# Reshaping a minibinder for a MIP18 family-like domain

A loop proline stands out on this target, a MIP18 family-like domain-containing protein from Pseudomonadota: the starting design, a 78-residue minibinder, surrounds it with side chains from two helices. All structures and binding effects described here are predictions, and none has been measured.

Target sequence: MTLNANQLNFSQLNIDEQRIYSALQLVIDPEIGENLIDLGLIYGIQIQDNIAKVTFTMTSQACPMSEMVIENIHDAVNQTLADNMVLELDLVWEPAWEPELMSAQAKQRLGWD

Starting binder: RLTRAEKRFLFDIRRALFAQFYEQFLRLIERLRAASGAEDSEEFRRFARRLFRRRLRTFHRRERRFIRALRRRLLAAR

Structure prediction before any mutation:
Amino acid sequence: MTLNANQLNFSQLNIDEQRIYSALQLVIDPEIGENLIDLGLIYGIQIQDNIAKVTFTMTSQACPMSEMVIENIHDAVNQTLADNMVLELDLVWEPAWEPELMSAQAKQRLGWD
Amino acid sequence: RLTRAEKRFLFDIRRALFAQFYEQFLRLIERLRAASGAEDSEEFRRFARRLFRRRLRTFHRRERRFIRALRRRLLAAR
């Protein structure tokens, strides 16, 4: 099973987007204890001009850790960006996250499969 | 293996365990802040973040062990 059913495919990303992808693999959702890529929370990574845009969601709108996760995304991704790049975080609620979006490895670690 | 309902049950248990952990952590931090007399100093916030990360690692280790055991019981009940 792929990491994200919506459209995120590592091999189709350019090198700068792959660096962002790898940084996001280091960011942990403290509620679940898995990284954002494996949870299927990252819906898109796009670079246009000098703007790097990360489209993502959370496991629920009621999650108390959203500010911490957003801060951690900023910290991790900005470390990979060139000085002239600006990071834009786009938190979306559609399509809603569901556990089936998790990678096979995360599903196994969490006992989902 | 597991039914969809059993998978949802395990996931809901996981979320409930985290909610309890986080509530307990907030109570601990409030006690420590009150005992120190420090309001929201940067030093206290840094301490709180370090403590949260340490306790969170322990929580996830214990939670995964518990969930794994519960999953085994569900599968054995078939």

That proline is target P30. Each mutant is made from and compared with the current lead, initially the starting binder. Changes always refer to binder residues.

## F18V

Problem: Binder F18, on helix 1, rests against target P30, E31 and M65. What does F18V do?

Solution: The mutant is far less likely to bind, by the model, and has no reliable placement. Valine is still hydrophobic, but probably too short to span the surface the ring covers.

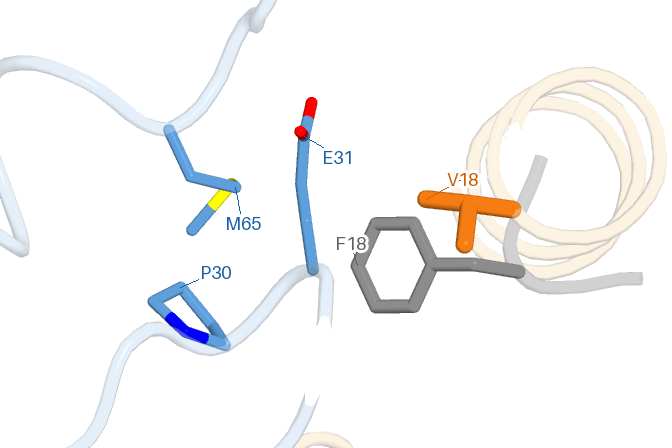
F18V beside target P30, E31 and M65, with the old side chain gray, the new one orange and target residues blue. Here and below, any dashes link polar atoms that lie close in one sampled model; only those that persist from model to model count as bonds in the text.

## K7H

Problem: How does K7H, early in helix 1, fare?

Solution: By the model, binding becomes much less likely. Binder K7 lies against target W112, whereas the mutant finds no dependable pose. Histidine may lack the reach and flexibility that let lysine stretch along an aromatic ring.

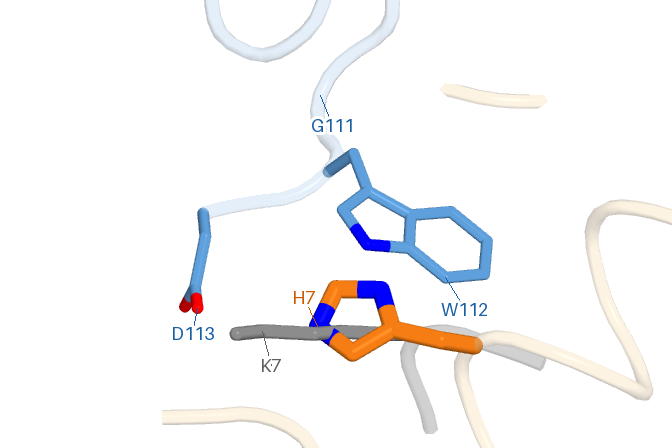
K7H near target G111, W112 and D113.

## F18Y/L56I

Problem: What follows from F18Y/L56I, one change in each helix?

Solution: The model finds this pair far less likely to bind. Both original residues touch target P30, and afterward no convincing complex forms. An added hydroxyl or a shifted branch could crowd the proline, but their effects cannot be separated.

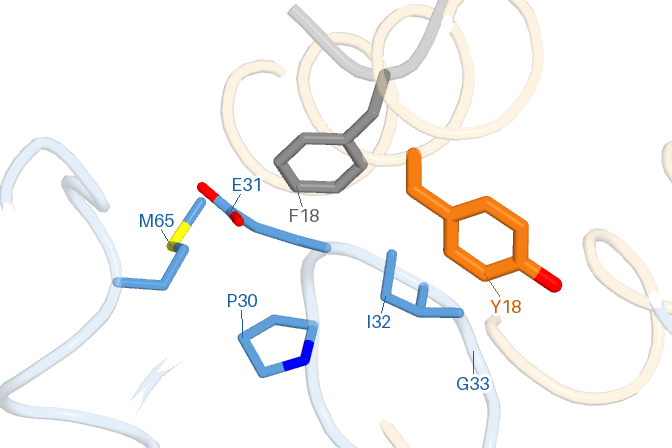
F18Y with target P30, E31, I32, G33 and M65.

## R14E

Problem: What happens when R14E reverses a charge on helix 1?

Solution: Predicted binding is much less likely. Binder R14 leans on target L110 and hydrogen-bonds to its backbone, while the mutant cannot be placed confidently. Glutamate is shorter and cannot donate that bond, a plausible cause.

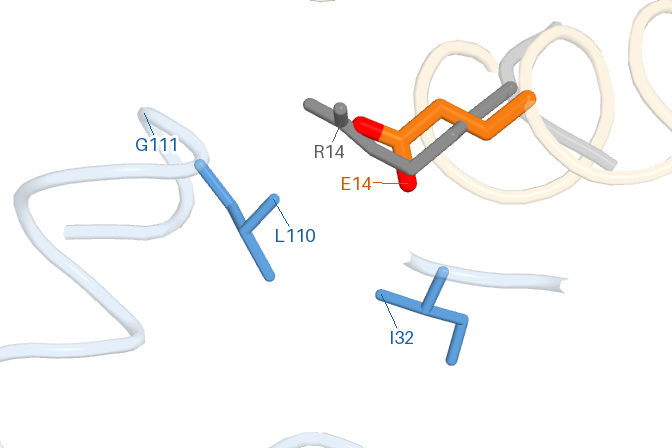
R14E beside target I32, L110 and G111.

## F52Y/L56I

Problem: How does helix 2 respond to F52Y/L56I?

Solution: This mutant is far less likely to bind in the model, and its pose is uncertain. In the current lead, binder F52 covers target P30, M65 and M68, and binder L56 also meets the proline. A hydroxyl may suit this nonpolar patch poorly, though L56I could equally be responsible.

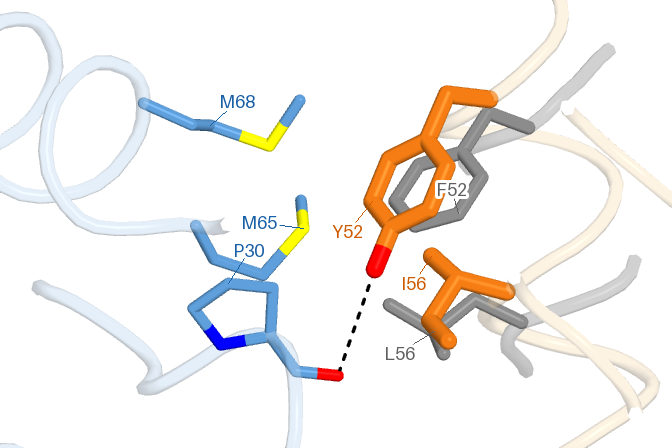
F52Y/L56I with target P30, M65 and M68.

## R15L/L56V

Problem: What comes of R15L/L56V, which removes a charge from helix 1 and shortens a side chain on helix 2?

Solution: The mutant is more likely to bind, by the model, and becomes the current lead. Binder position 15 trades a hydrogen bond to the target T59 backbone for packing against target E31. Binder V56 still touches target P30, and binder H60 gains a hydrogen bond to the target G33 backbone. The smaller residues may seat the loop better, but neither earns the credit alone.

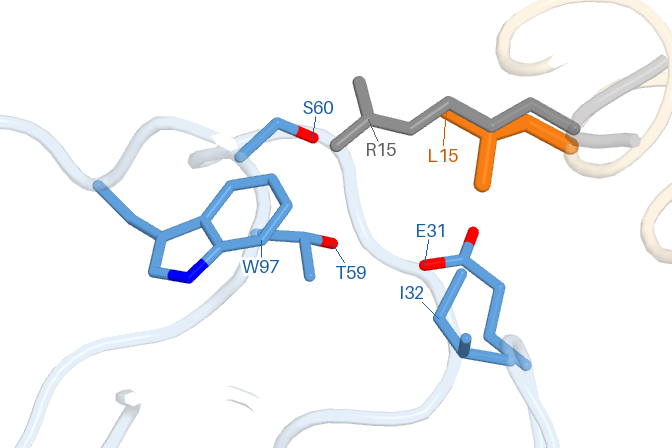
R15L among target E31, I32, T59, S60 and W97.

## L15H/Y22F

Problem: L15H/Y22F makes one helix 1 position more polar and another less so. What results?

Solution: The modelled chance of binding drops sharply. Binder H15 adds a hydrogen bond to target E31, and binder F22 touches target P64 as well as M65. Elsewhere, however, binder R4 loses its salt bridge to target E100, and binder H60 its bond to target G33. Local gains may come at the expense of the overall fit.

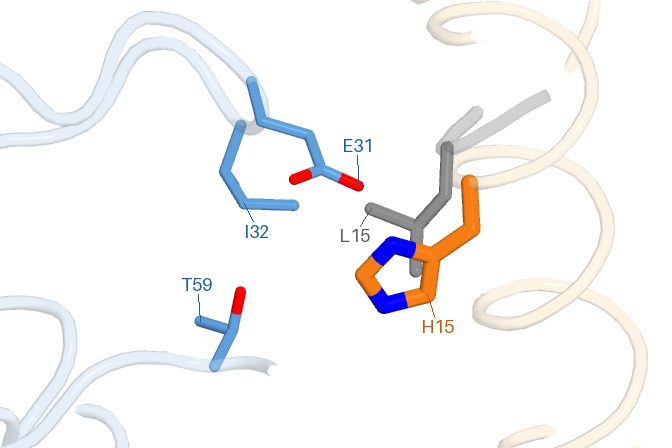
L15H near target E31, I32 and T59.

## F11W/R53E

Problem: What is the effect of F11W/R53E, a larger ring on helix 1 and a reversed charge on helix 2?

Solution: Binding is more likely, by the model, and both changes are carried forward. Binder F11 touches target I32 and W97; tryptophan keeps these and adds target P99, M102, L110 and W112. Binder R71 also reaches target G111, although the binder R4 salt bridge is lost. Position 53 has no lasting contact either way, so fuller hydrophobic packing is the likelier explanation, though F11W is not tested alone.

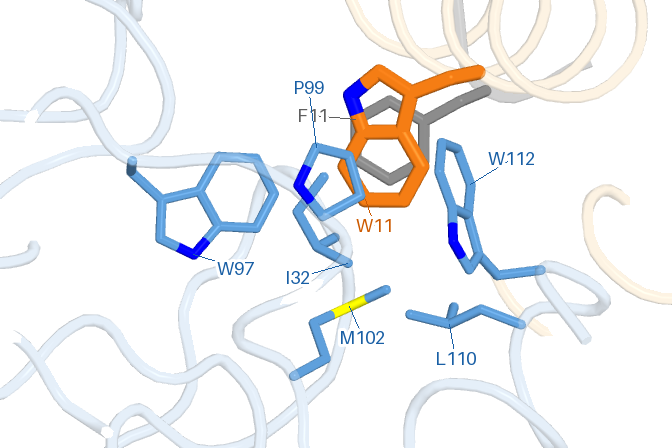
F11W among target I32, W97, P99, M102, L110 and W112.

## R14Q/R64K

Problem: What if R14Q/R64K replaces an arginine on each helix?

Solution: The model makes binding far less likely. Binder Q14 only grazes target L110, losing the backbone bond. Binder R64 bonds to the target G33 backbone and pairs with target E34, whereas lysine merely brushes target R109. Binder K7, W11 and H60 lose contacts too. Arginine's reach and multiple donors may matter at either position.

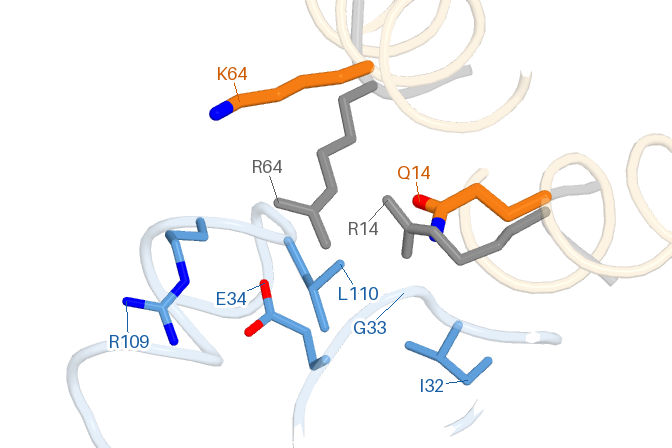
R14Q/R64K with target I32, G33, E34, R109 and L110.

## K7L/Y22L

Problem: How do two leucines on helix 1, K7L/Y22L, affect the design?

Solution: They leave it much less likely to bind, as modelled. Binder K7 meets target W112 and D113, and binder Y22 meets target P64 and M65. The mutant adopts a different pose in which neither leucine holds a contact. Hydrophobicity alone apparently cannot replace the lost charge, the lost ring, or both.

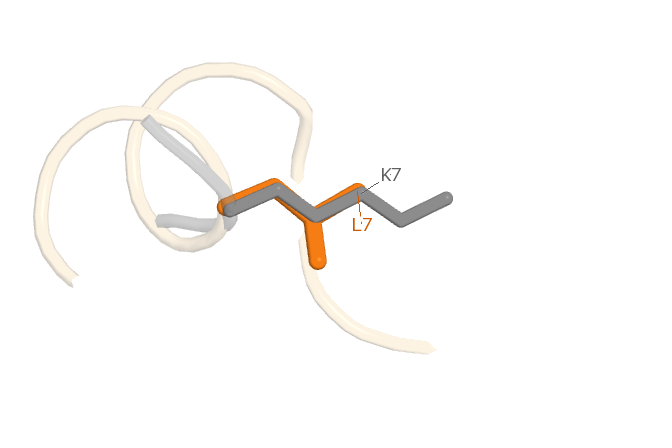
K7L, with the old binder laid onto the new pose and no target residue close enough to draw.

## R14E/R68E

Problem: Where does the double charge reversal R14E/R68E take the design?

Solution: It is far less likely to bind, by the model. Binder position 14 lets go of target L110, and position 68, on helix 2, loses a glancing contact with target R109. The pose shifts, costing binder K7 and W11 some contacts. R14E was already damaging alone, so it may suffice here.

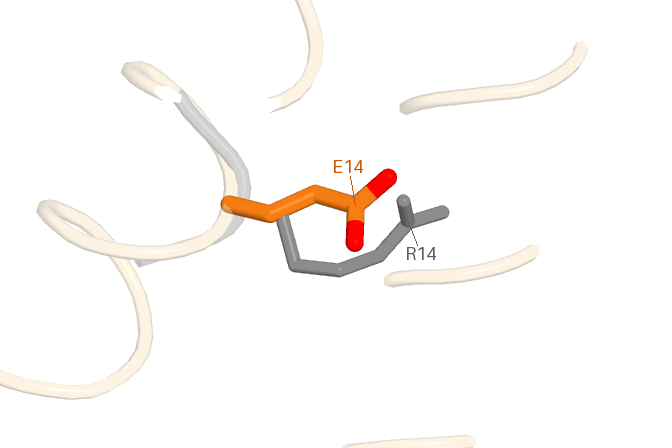
R14E, with the old binder laid onto the new pose and no target residue within drawing range.

## Y22H

Problem: What does the smaller ring of Y22H do on helix 1?

Solution: The model rates this mutant more likely to bind, making it the current lead. Tyrosine touches target P64 and M65, and histidine keeps only M65. Binder V56 picks up packing against target P30, binder R71 replaces K7 as the partner of target D113, and binder W11 loses target P99. These mixed shifts do not clearly explain the gain.

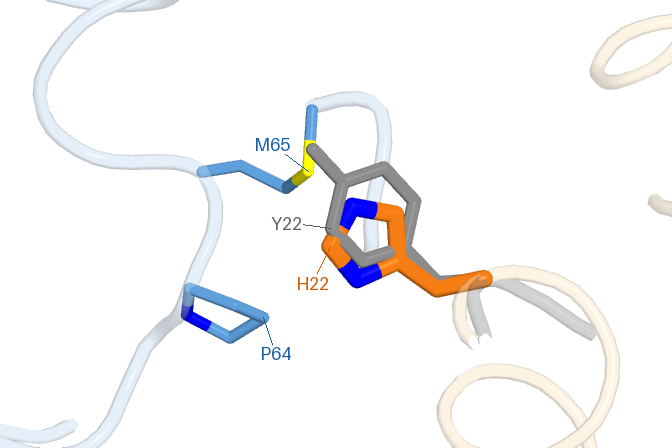
Y22H beside target P64 and M65.

## R49Y

Problem: How does R49Y, an aromatic in place of a charge on helix 2, compare?

Solution: Binding is about as likely as before, by the model, and the current lead stays. Both side chains lie against target M68 and hydrogen-bond to target N72. Only arginine forms a salt bridge with target E71, which suggests that the bridge adds little or that the ring compensates.

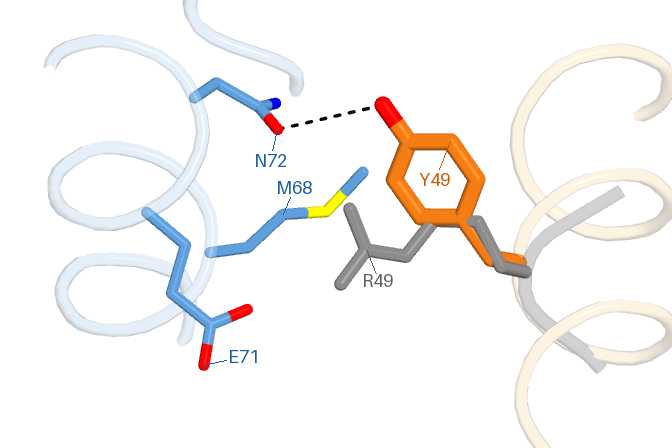
R49Y with target M68, E71 and N72.

## W11F/H22F

Problem: What happens with phenylalanine at two helix 1 positions, W11F/H22F?

Solution: The mutant is predicted to be much less likely to bind. Binder W11 nestles among hydrophobic target residues, and binder H22 touches target M65. In the mutant's different pose, neither phenylalanine stays in contact. Each change removes a residue from an earlier gain, so either could contribute.

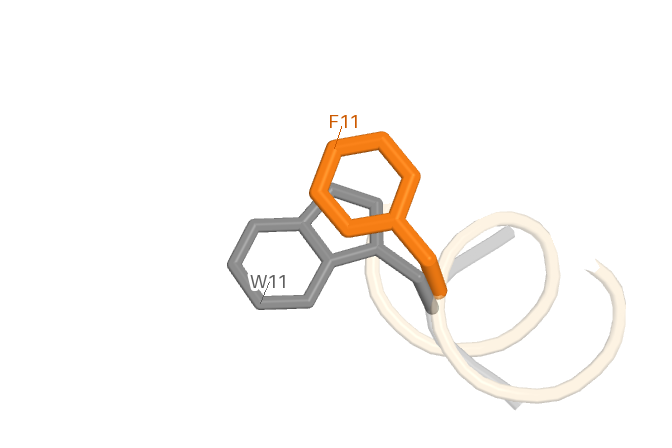
W11F, with the old binder laid onto the new pose and no target residue near enough to show.

## K7R/W11R

Problem: What do two arginines on helix 1, K7R/W11R, bring?

Solution: Binding becomes far less likely in the model. Both original residues lie against target W112, and the mutant has no trustworthy pose. Putting a charge in tryptophan's hydrophobic seat is the probable cost, though K7R may add to it.

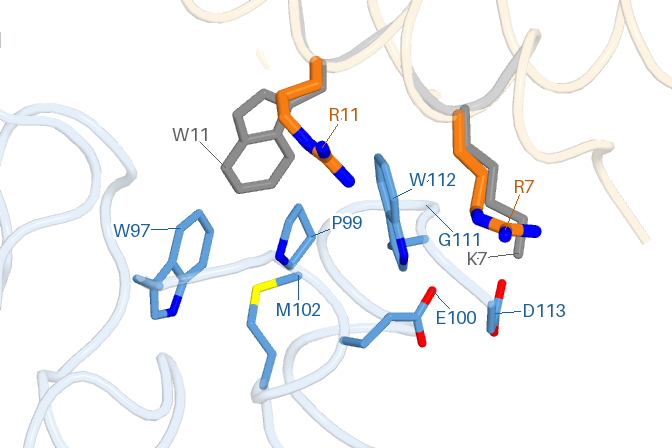
K7R/W11R laid onto the earlier design's pose, near target residues including W97, M102, W112 and D113.

## R8E

Problem: How does the helix 1 charge reversal R8E play out?

Solution: The model finds binding about equally likely, so the change is not kept. Binder R8 only skims target P99 and W112, and glutamate still skims W112. Binder V56 loses its contact with target P30 at no evident cost. Position 8 seems too peripheral for its charge to matter much.

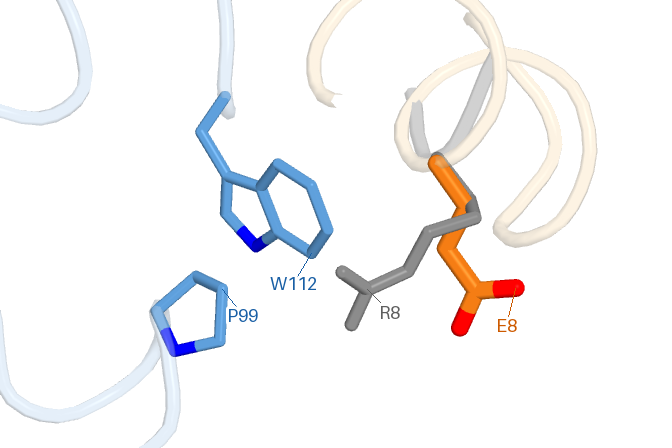
R8E near target P99 and W112.

## L15R/H60S

Problem: L15R/H60S restores an arginine on helix 1 and shrinks a residue on helix 2. What follows?

Solution: By the model, the mutant is much less likely to bind, and no clear pose emerges. Binder L15 rests on target E31, while binder H60 bonds to the backbone of target P30 and G33 and presses against I32. Serine probably cannot reach as far, but the returning arginine may share the blame.

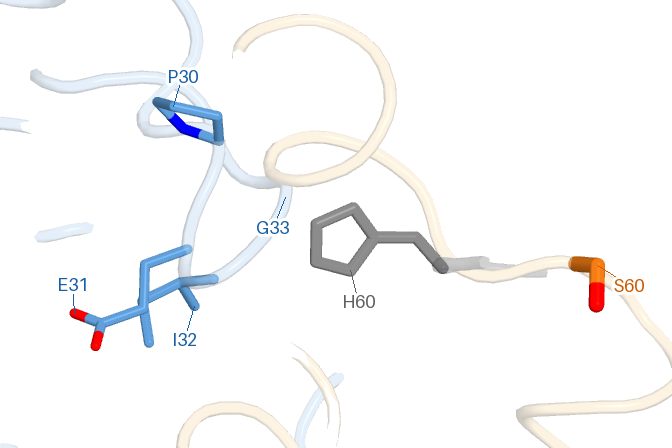
H60S laid onto the earlier design's pose, beside target P30, E31, I32 and G33.

## R61A

Problem: What does trimming a helix 2 side chain with R61A do?

Solution: The predicted likelihood of binding is essentially unchanged, and the current lead stands. Neither arginine nor alanine keeps a target contact here, which probably explains the tolerance.

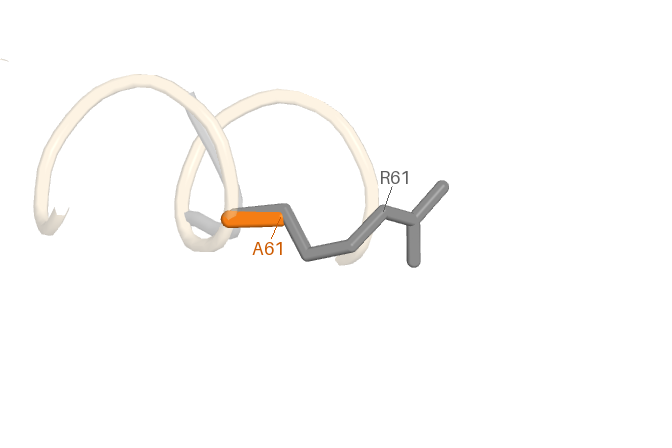
R61A, with no target residue close enough to draw.

## What the target asks of a binder

The best design carries F11W/R15L/Y22H/R53E/L56V. By the model, it is far more likely to bind than the starting binder, and its interface is confidently predicted.

Final binder: RLTRAEKRFLWDIRLALFAQFHEQFLRLIERLRAASGAEDSEEFRRFARRLFERRVRTFHRRERRFIRALRRRLLAAR

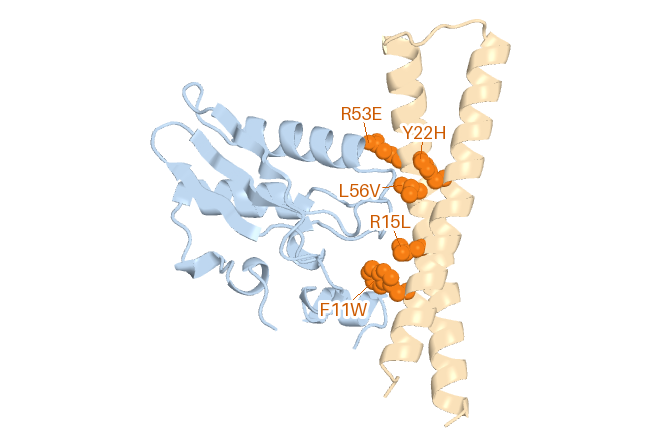
The final complex, with the target pale blue, the binder pale orange and side chains that differ from the start as orange spheres.

The predictions favor two hydrophobic anchors. One is a tryptophan at binder position 11, against target I32, W97, M102, L110 and W112. The other is the binder pair F18 and F52 over target P30, M65 and M68. Around them, the preferred binder has leucine at 15, histidine at 22 and valine at 56.

They also favor side chains that can hydrogen-bond to the target backbone: binder R14 to target L110, binder H60 to target P30 and G33, and binder R64 to target I32 and G33, with a salt bridge to target E34. Lysine suits binder position 7, alongside target W112. Binder positions 8, 49 and 61 each tolerate the one change tried.

Single changes argue against valine at binder position 18, histidine at 7 and glutamate at 14. With less certainty, because the changes come in pairs, the predictions also discourage hydroxyls on the anchoring phenylalanines, isoleucine at 56, a charge at 11, and shorter side chains at 60 and 64.